# Side-chain replacements in a minibinder for a Thiothrix DUF3293 protein

The binder covered a mixed surface of loops and helices on a DUF3293 domain-containing protein from Thiothrix. One part was a loop bearing proline, histidine and tryptophan, and another was a helix ending in glutamate, glutamine and tyrosine.

Target sequence, possibly a single domain of the protein: MMTSELLAAYHAAHYQVQDPQGAFTLRTDSPSPELAALLRTRGHNCAAFITACNPHSWPLSEAENASAQQQLAAELAQYGYTTIPAIGLDPAGEWQGEASFLVPGLDLENAKSLGEQYAQNAILWADAETAVPQLVVLAG

Starting binder, 65 residues: MNYEVALGRRARAMGSPARKYNELVEEGASEKAKREVADHFIYVAESYVSVYERYKVWLKENGLL

A model of the two together, with the target as the first chain:
Amino acid sequence: MMTSELLAAYHAAHYQVQDPQGAFTLRTDSPSPELAALLRTRGHNCAAFITACNPHSWPLSEAENASAQQQLAAELAQYGYTTIPAIGLDPAGEWQGEASFLVPGLDLENAKSLGEQYAQNAILWADAETAVPQLVVLAG
Amino acid sequence: MNYEVALGRRARAMGSPARKYNELVEEGASEKAKREVADHFIYVAESYVSVYERYKVWLKENGLL
């Protein structure tokens, strides 16, 4: 269940995209000119920020999280998506970063379905027109 | 949804808090600490059941039951 404390943590987090052509940081509810430019350049109308790590916010080992991320990446590649390495960060430093992916072109319904598949509490999603990442709470 | 992946992820997520609960009992941890871990276990178990029920529906719809 999503507590108000956990929800606030998701909104406070920095969502860093490690694109080789230029790293940038996303925040919920804040437009990102960098995301807009990336999506325009690559010809996509949306993107999702997702992870397979720490299902339902229960910390797993680094090895378990790495295995889960490899599984998610392989699944995305099978569907024809490219993935850009990313990391969710706690600006207060109260938890270590959480490996993630930015996935250009992944529509909202498929992003929600994948997040639920990997037992996640939430994902971020943005359309290219606004480039405003929205926190999407999953049915978990 | 890939139901095999979804169920597997939830099954793994249940095992960790179950072991942690037993560790906390052996250590004599507070009731609050034990309850927090048990609450995580229950949350994931309920998620597993929910996904399994969806899986059964999907199987029927695809003629696999």
């Amino acid at each position: 269940m999503m507590t108000s404390e956990l929800l606030a943590a998701y909104h406070a987090a920095h969502y860093q995209v490690q694109d080789p052509q230029g790293a940038f940081t996303l925040r919920t509810d804040s437009p990102s000119p960098e995301l807009a430019a990336l999506l325009r350049t690559r010809g996509h109308n949306c993107a999702a920020f997702i992870t397979a790590c720490n299902p339902h916010s229960w910390p797993l080992s680094e090895a378990e999280n790495a295995s889960a991320q490899q599984q998610l990446a392989a699944e995305l590649a099978q569907y024809g998506y490219t993935t850009i390495p990313a990391i969710g960060l706690d600006p207060a430093g109260e938890w270590q970063g959480e490996a993630s992916f930015l996935v250009p072109g992944l529509d909202l319904e498929n992003a929600k379905s994948l997040g639920e598949q990997y037992a996640q509490n939430a994902i971020l999603w943005a359309d290219a027109e606004t480039a405003v990442p929205q926190l999407v709470v999953l049915a978990g | 949804m890939n139901y095999e992946v979804a169920l597997g992820r939830r099954a793994r997520a249940m095992g960790s808090p179950a072991r942690k609960y037993n560790e906390l009992v052996e250590e004599g941890a507070s009731e609050k600490a034990k309850r927090e871990v048990a609450d995580h276990f229950i949350y994931v178990a309920e998620s597993y059941v929910s996904v399994y029920e969806r899986y059964k529906v999907w199987l029927k719809e695809n003629g696999l039951l």

The binder's N-terminus and first helix ran from target Glu116, Gln117 and Tyr118 to target Pro55 and Trp58. Its second helix ran back past target Trp58 and His56 to Glu116.

All structures were computed, and effects on binding were estimated from the modelled interfaces rather than measured. Each step made one replacement in the best design so far, called the reference.

## Step 1: N2D

Binder Asn2, in the N-terminal loop, made a backbone hydrogen bond to target Gln117. With aspartate there, computed binding went down, and the starting design remained the reference. The variant could not be placed reliably on the target, so its contacts offered no explanation.

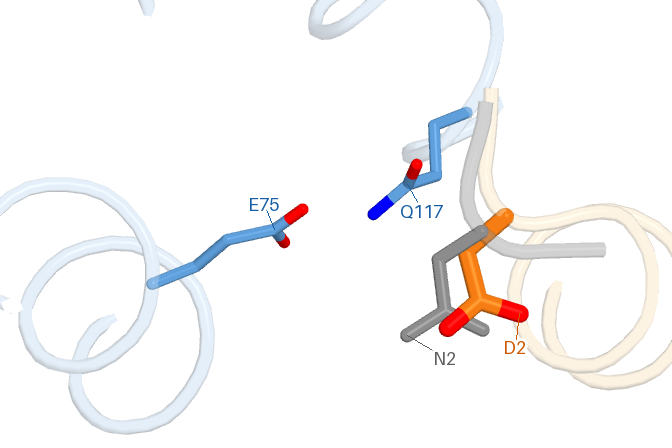
N2D with target Glu75 and Gln117, showing the old side chain in gray, the new one in orange and target residues in blue. Dashes in these pictures mark polar contacts in a single prediction; a bond that most other predictions lack is treated as absent in the text.

## Step 2: R9N

Arg9, on the binder's first helix, lay against target Ala68 and Tyr118. The modelled interface improved greatly with asparagine, and this variant became the reference. Asn9 kept the Tyr118 contact and added a hydrogen bond to the backbone of target Gln117. A short amide probably suited this helix end better than a long, charged side chain.

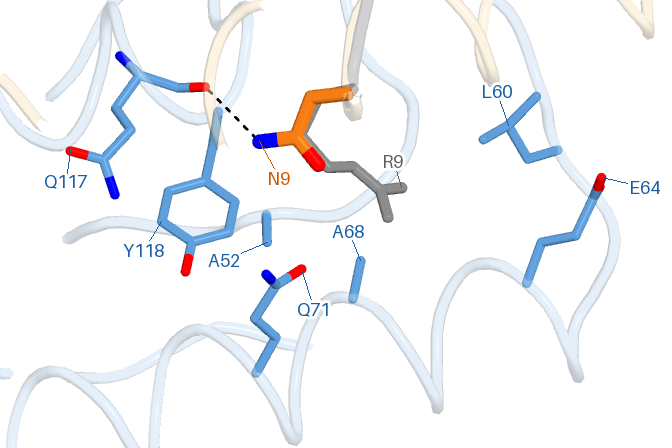
R9N among target Ala52, Leu60, Glu64, Ala68, Gln71, Gln117 and Tyr118.

## Step 3: R10W

Binder Arg10, next along the helix, hydrogen-bonded to the backbones of target Glu116 and Gly140 and rested on Ala119. Tryptophan sent computed binding sharply down and was discarded. No dependable binding arrangement emerged, leaving it only a guess that the rigid double ring was too bulky for the site.

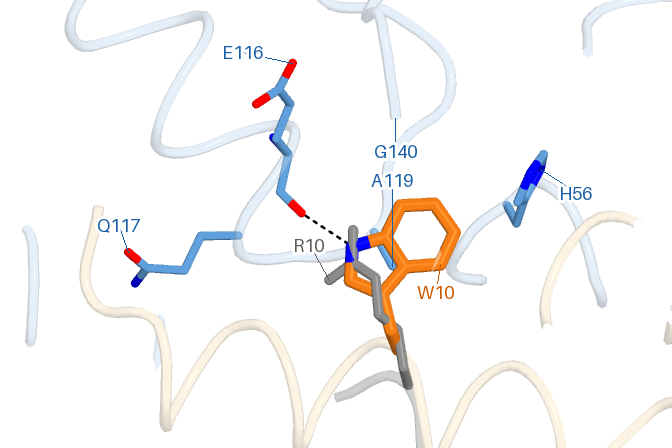
R10W with target His56, Glu116, Gln117, Ala119 and Gly140.

## Step 4: P17I

Pro17 sat within the binder's first helix, touching target Trp58. Isoleucine improved the modelled interface and was carried forward. Ile17 still met Trp58, while binder His40 traded its packing against target His56 for a hydrogen bond to that residue's backbone, and binder Ser47 gained packing against His56. Isoleucine may have offered the indole more nonpolar surface, and removing proline may have steadied the helix.

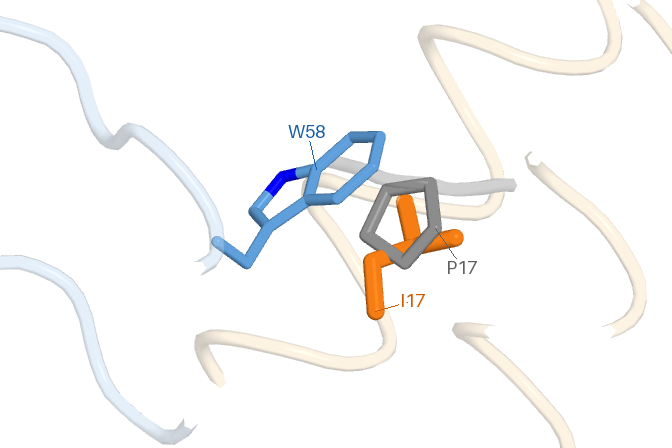
P17I beside target Trp58.

## Step 5: R54Q

On the binder's second helix, Arg54 formed a salt bridge with target Glu116. Computed binding was essentially unchanged by glutamine, so the reference stood. Gln54 found no lasting partner, and binder Asn9 lost its hydrogen bond to the target Gln117 backbone. The salt bridge apparently added little, as is common for ion pairs that compete with water.

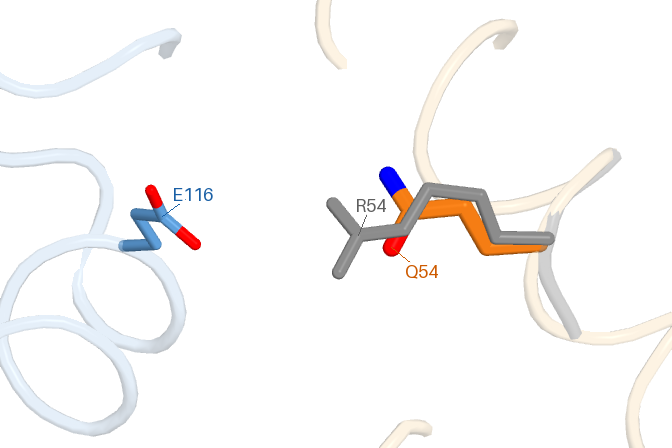
R54Q near target Glu116.

## Step 6: V37S

Binder Val37 leaned on target Trp58 from the second helix. Serine left the modelled interface about as good as before and was not kept. Ser37 only grazed the ring, and binder Arg10 lost a hydrogen bond to the target Gln117 backbone. Close packing from this position seemed dispensable.

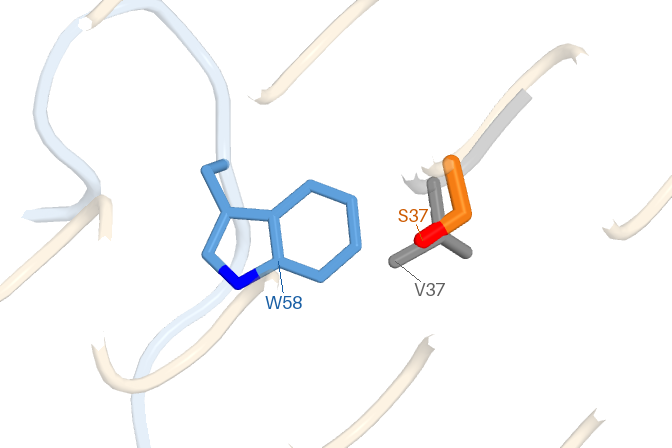
V37S next to target Trp58.

## Step 7: M1D

The binder's own Met1 lay across target Glu116 and Gln117. The modelled interface deteriorated with aspartate, and methionine stayed. Asp1 held no stable contact, binder Asn2 and Arg10 lost their hydrogen bonds to Gln117, and binder Arg54 lost its salt bridge, although Asn2 now packed against Gln117. A short acid probably could not replace methionine's packing and may have been repelled by Glu116.

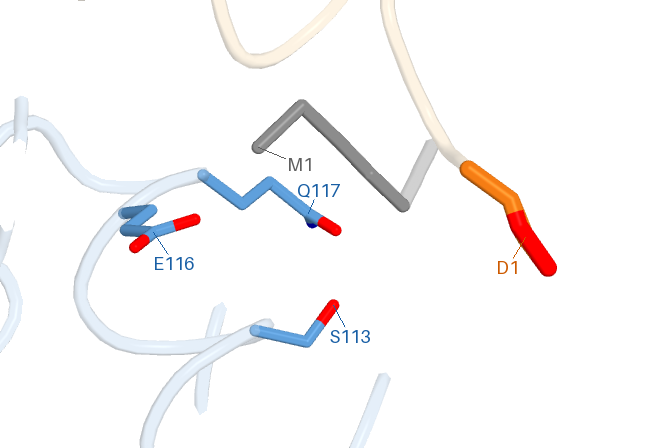
M1D with target Ser113, Glu116 and Gln117.

## Step 8: R10Y

In the current reference, binder Arg10 touched target Ala119 and hydrogen-bonded to the backbones of Glu116, Gln117 and Gly140. Computed binding held level with tyrosine, and arginine was retained. Tyr10 kept the Glu116 bond and packed against target His56 and Ala119, while binder Tyr43 switched its hydrogen bond from target Met1 to Asn121. The added packing may have offset the lost bonds.

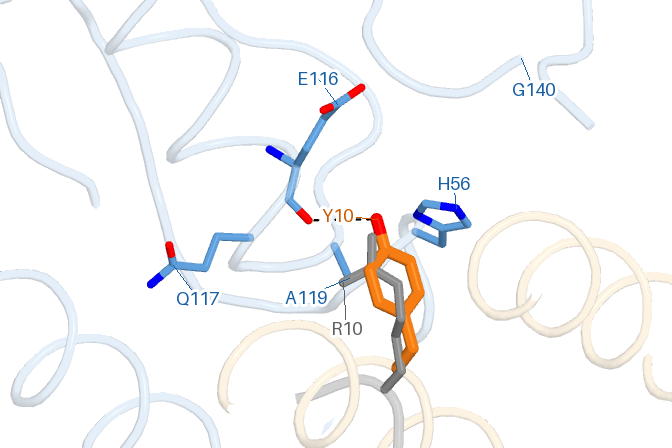
R10Y among target His56, Glu116, Gln117, Ala119 and Gly140.

## Step 9: H40N

His40, on the binder's second helix, hydrogen-bonded to the target His56 backbone and touched Trp58. Asparagine made no appreciable difference to computed binding and was not adopted. Asn40 kept only the Trp58 contact, which suggested that the hydrogen bond was not essential.

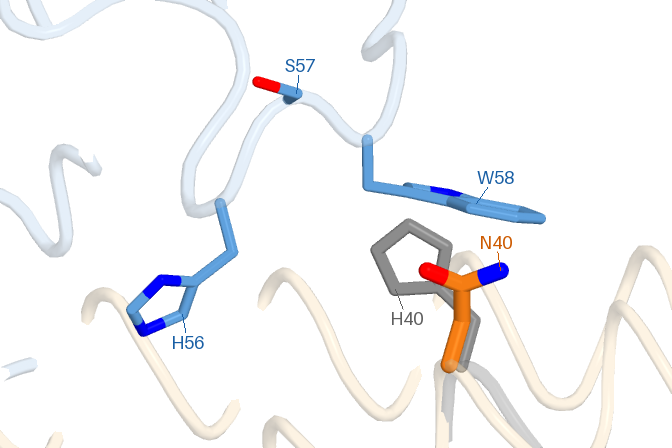
H40N beside target His56, Ser57 and Trp58.

## Step 10: Y43E

Binder Tyr43, a turn further along, rested against target Met1 and His56 and hydrogen-bonded to that methionine's backbone. With glutamate the modelled interface neither improved nor deteriorated, and the reference stood. Glu43 touched only target Met1, and binder Ser47 stopped packing against His56. The aromatic ring appeared to contribute little on balance.

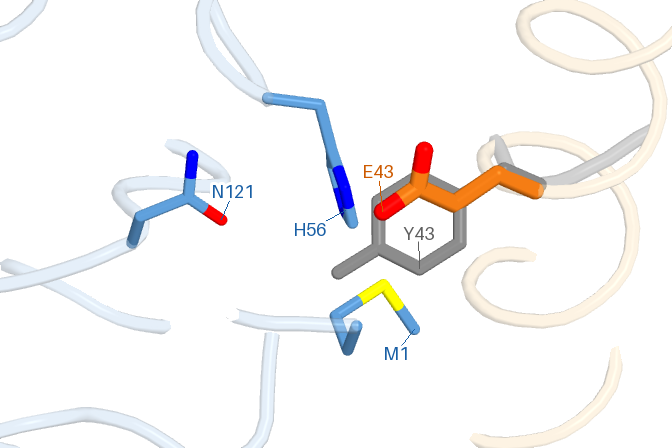
Y43E with target Met1, His56 and Asn121.

## Step 11: S50D

Ser50, on the binder's second helix, had no consistent contact with the target. Computed binding stayed about the same with aspartate, which was not kept. Asp50 brought its negative charge close to target Glu116, and hydrogen bonds to the target backbone disappeared, from binder Asn9 to Gln117 and from binder Arg10 and Ser47 to Gly140. The contacts did not explain why this was tolerated.

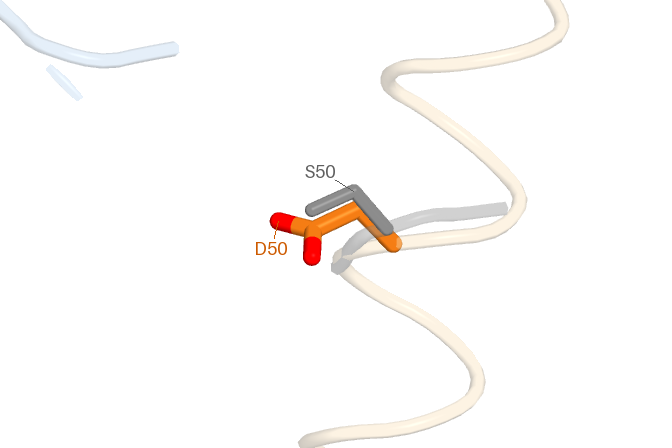
S50D, with no target residue near enough to be drawn.

## Step 12: I17A

Binder Ile17 pressed against target Trp58. When it was shortened to alanine, the modelled interface deteriorated severely, so isoleucine remained. Ala17 no longer held on to the target, binder Ser16 and Lys20 lost their contacts with Trp58, and binder His40 lost its bond to the target His56 backbone. Proline and isoleucine had both reached the indole, so nonpolar bulk here probably supported the surrounding contacts too.

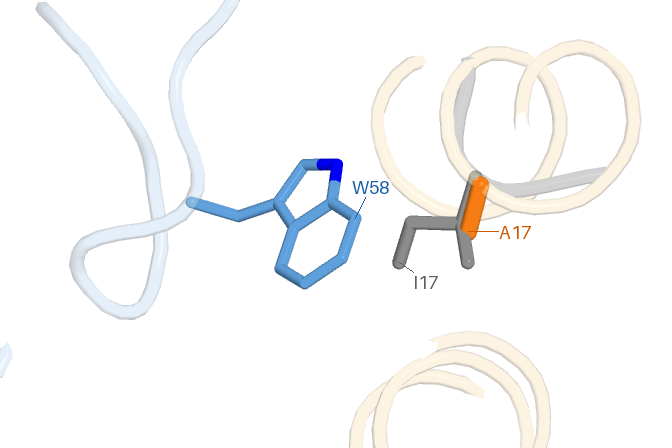
I17A next to target Trp58.

## Step 13: R10T

Binder Arg10 reached the backbones of target Glu116, Gln117 and Gly140 and lay on Ala119. Threonine left computed binding roughly where it was, and the reference was unchanged. Thr10 merely brushed Ala119. Among other shifts, binder Met1 gained a backbone hydrogen bond to target Ser113, and binder Val5 left target Tyr118. With threonine and tyrosine both tolerated, tryptophan's penalty more likely came from its size or shape than from losing arginine.

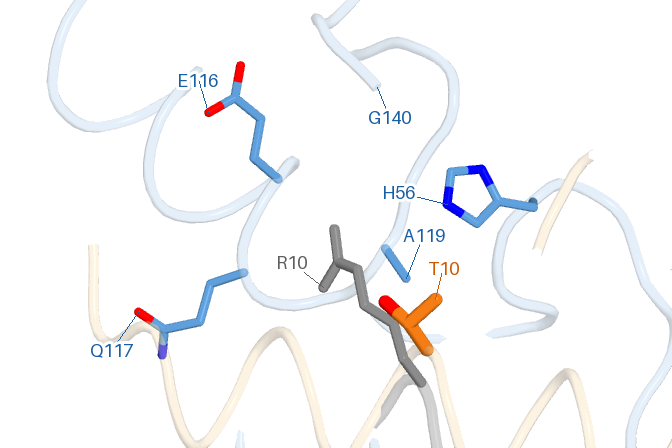
R10T with target His56, Glu116, Gln117, Ala119 and Gly140.

## Step 14: S16V

Ser16, on the binder's first helix, hydrogen-bonded to target Trp58. Computed binding went down steeply with valine, and the replacement was dropped. Val16 touched target Leu60 instead, and binder Met1 gained a backbone hydrogen bond to target Ser113. Losing the hydroxyl that engaged Trp58 was a likely cause, though the branched side chain may also have fitted poorly.

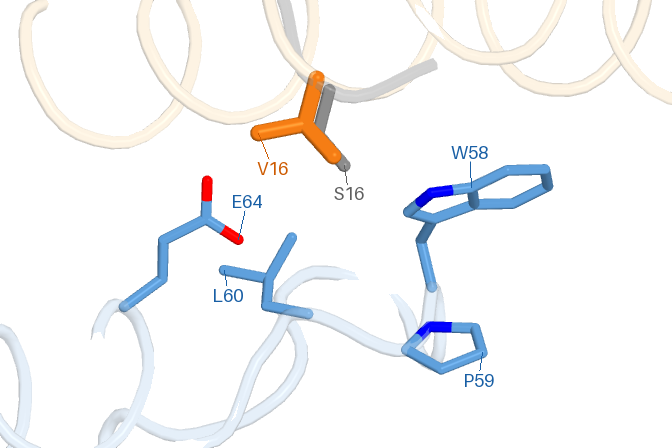
S16V among target Trp58, Pro59, Leu60 and Glu64.

## Step 15: V37E

Binder Val37 made a nonpolar contact with target Trp58. Glutamate caused a large deterioration in the modelled interface, and valine stayed. Glu37 had no stable partner, and the binder's first helix lost contacts as well: Asn9 with the target Gln117 backbone, Arg10 with target Gly140, and Ala13 with target Pro55. Since serine had been tolerated, glutamate's charge or length probably mattered more than the lost packing.

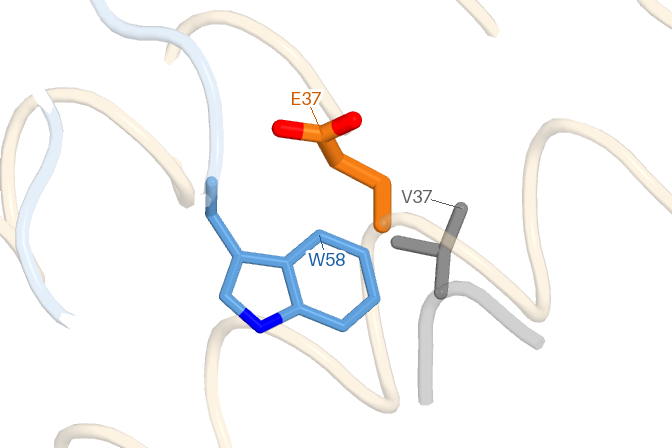
V37E near target Trp58.

## Step 16: N2D

Binder Asn2 still made its backbone hydrogen bond to target Gln117, now in a reference carrying R9N+P17I. Computed binding went up with aspartate, and the variant became the reference. Asp2 kept the bond, while binder Met1 and Tyr43 gained hydrogen bonds to target Ser113 and Asn121, respectively. Binder Arg10 lost its bond to Gln117, and binder Arg19 lost a salt bridge with target Glu64.

Aspartate often stabilizes the start of a helix, but the same replacement had lowered computed binding in step 1. Any such benefit apparently depended on one or both of the intervening changes.

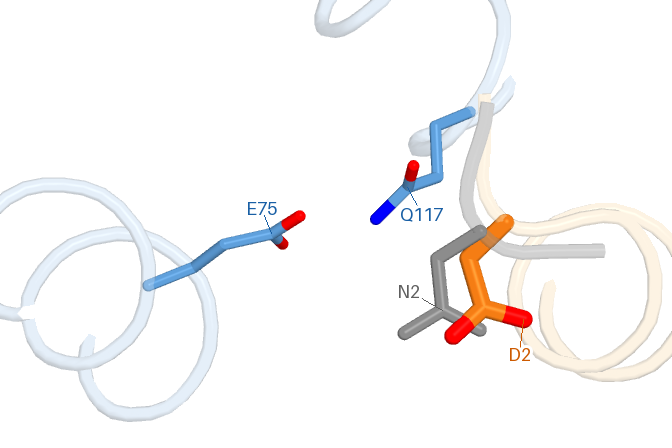
N2D beside target Glu75 and Gln117.

## Step 17: Y43F

Binder Tyr43 now hydrogen-bonded to target Asn121 and the target Met1 backbone, besides touching Met1 and His56. The modelled interface was no better or worse with phenylalanine, so tyrosine was retained. Phe43 preserved the packing without the hydrogen bonds, implying that the hydroxyl was worth little.

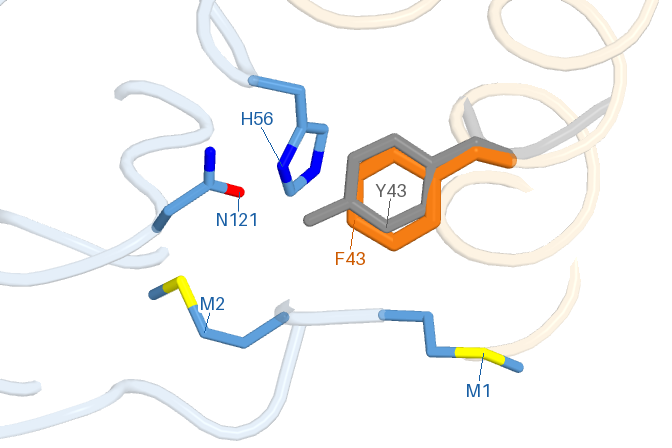
Y43F with target Met1, Met2, His56 and Asn121.

## Step 18: R12V

Arg12, on the binder's first helix, had initially paired with target Glu64 but had no persistent contact in the reference. Computed binding hardly moved with valine, which was not adopted. Val12 packed against target Leu60 and Glu64. Contacts elsewhere were both gained and lost, including the loss of the bond from binder Asn9 to target Gln117, and these changes may have cancelled out.

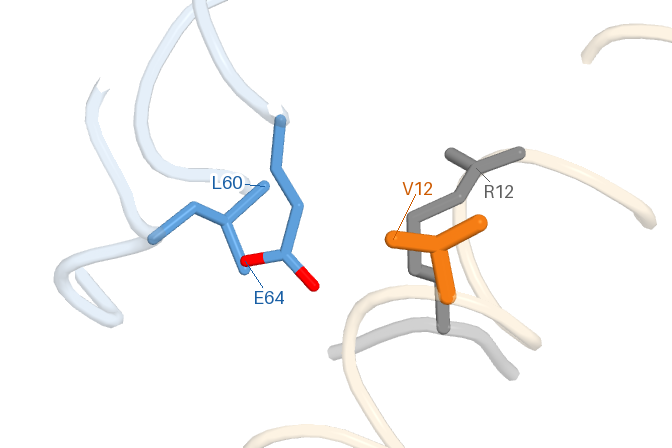
R12V next to target Leu60 and Glu64.

## Step 19: K20R

Binder Lys20 lay against target Trp58 from the first helix. Arginine gave a comparable modelled interface, and the reference stood. Arg20 made the same contact, presumably because either long, positively charged side chain could lie along an indole.

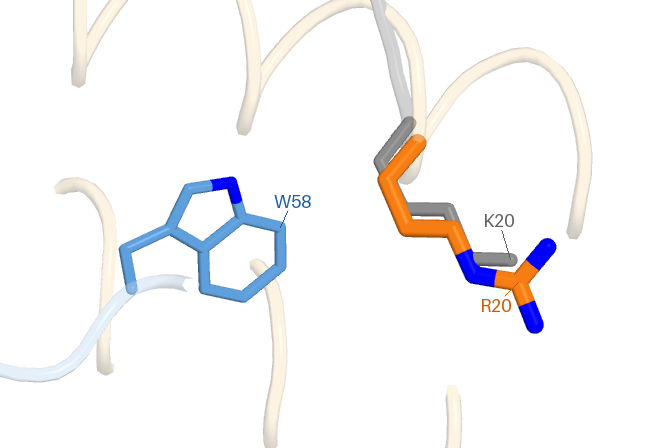
K20R beside target Trp58.

## The final design: N2D+R9N+P17I

The best design was the one from step 16. Its computed binding was far above that of the starting design, and its interface was predicted with confidence.

Final binder: MDYEVALGNRARAMGSIARKYNELVEEGASEKAKREVADHFIYVAESYVSVYERYKVWLKENGLL

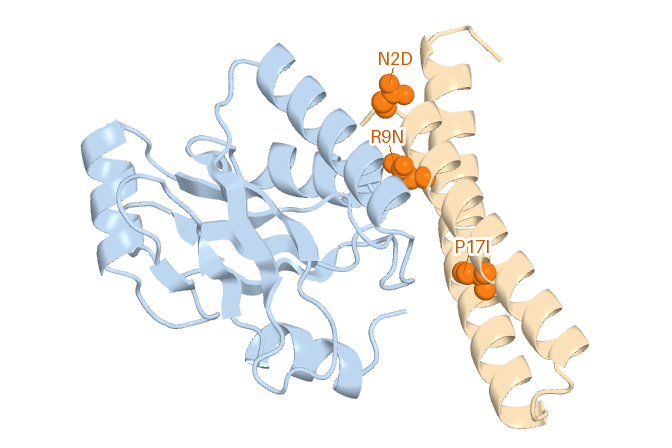
The whole final complex, with the target in pale blue, the binder in pale orange and side chains that differ from the start as orange spheres.

## What the target wanted from a binder

Around target Trp58, the predictions favored a small hydrogen-bonding serine at binder position 16 and a substantial nonpolar side chain, isoleucine, at 17. Along target Glu116 to Tyr118, they favored asparagine over arginine at binder position 9 and methionine over aspartate at 1. Aspartate at binder position 2 was favored with R9N+P17I present, but not in the starting design.

Binder positions 12, 20, 40, 43, 50 and 54 tolerated the replacements tried, even when a hydrogen bond or salt bridge vanished. Position 10 accepted arginine, tyrosine or threonine, and position 37 accepted compact, neutral valine or serine. The predictions weighed most heavily against tryptophan at binder position 10 and against disturbing the surroundings of target Trp58 with valine at 16, alanine at 17 or glutamate at 37.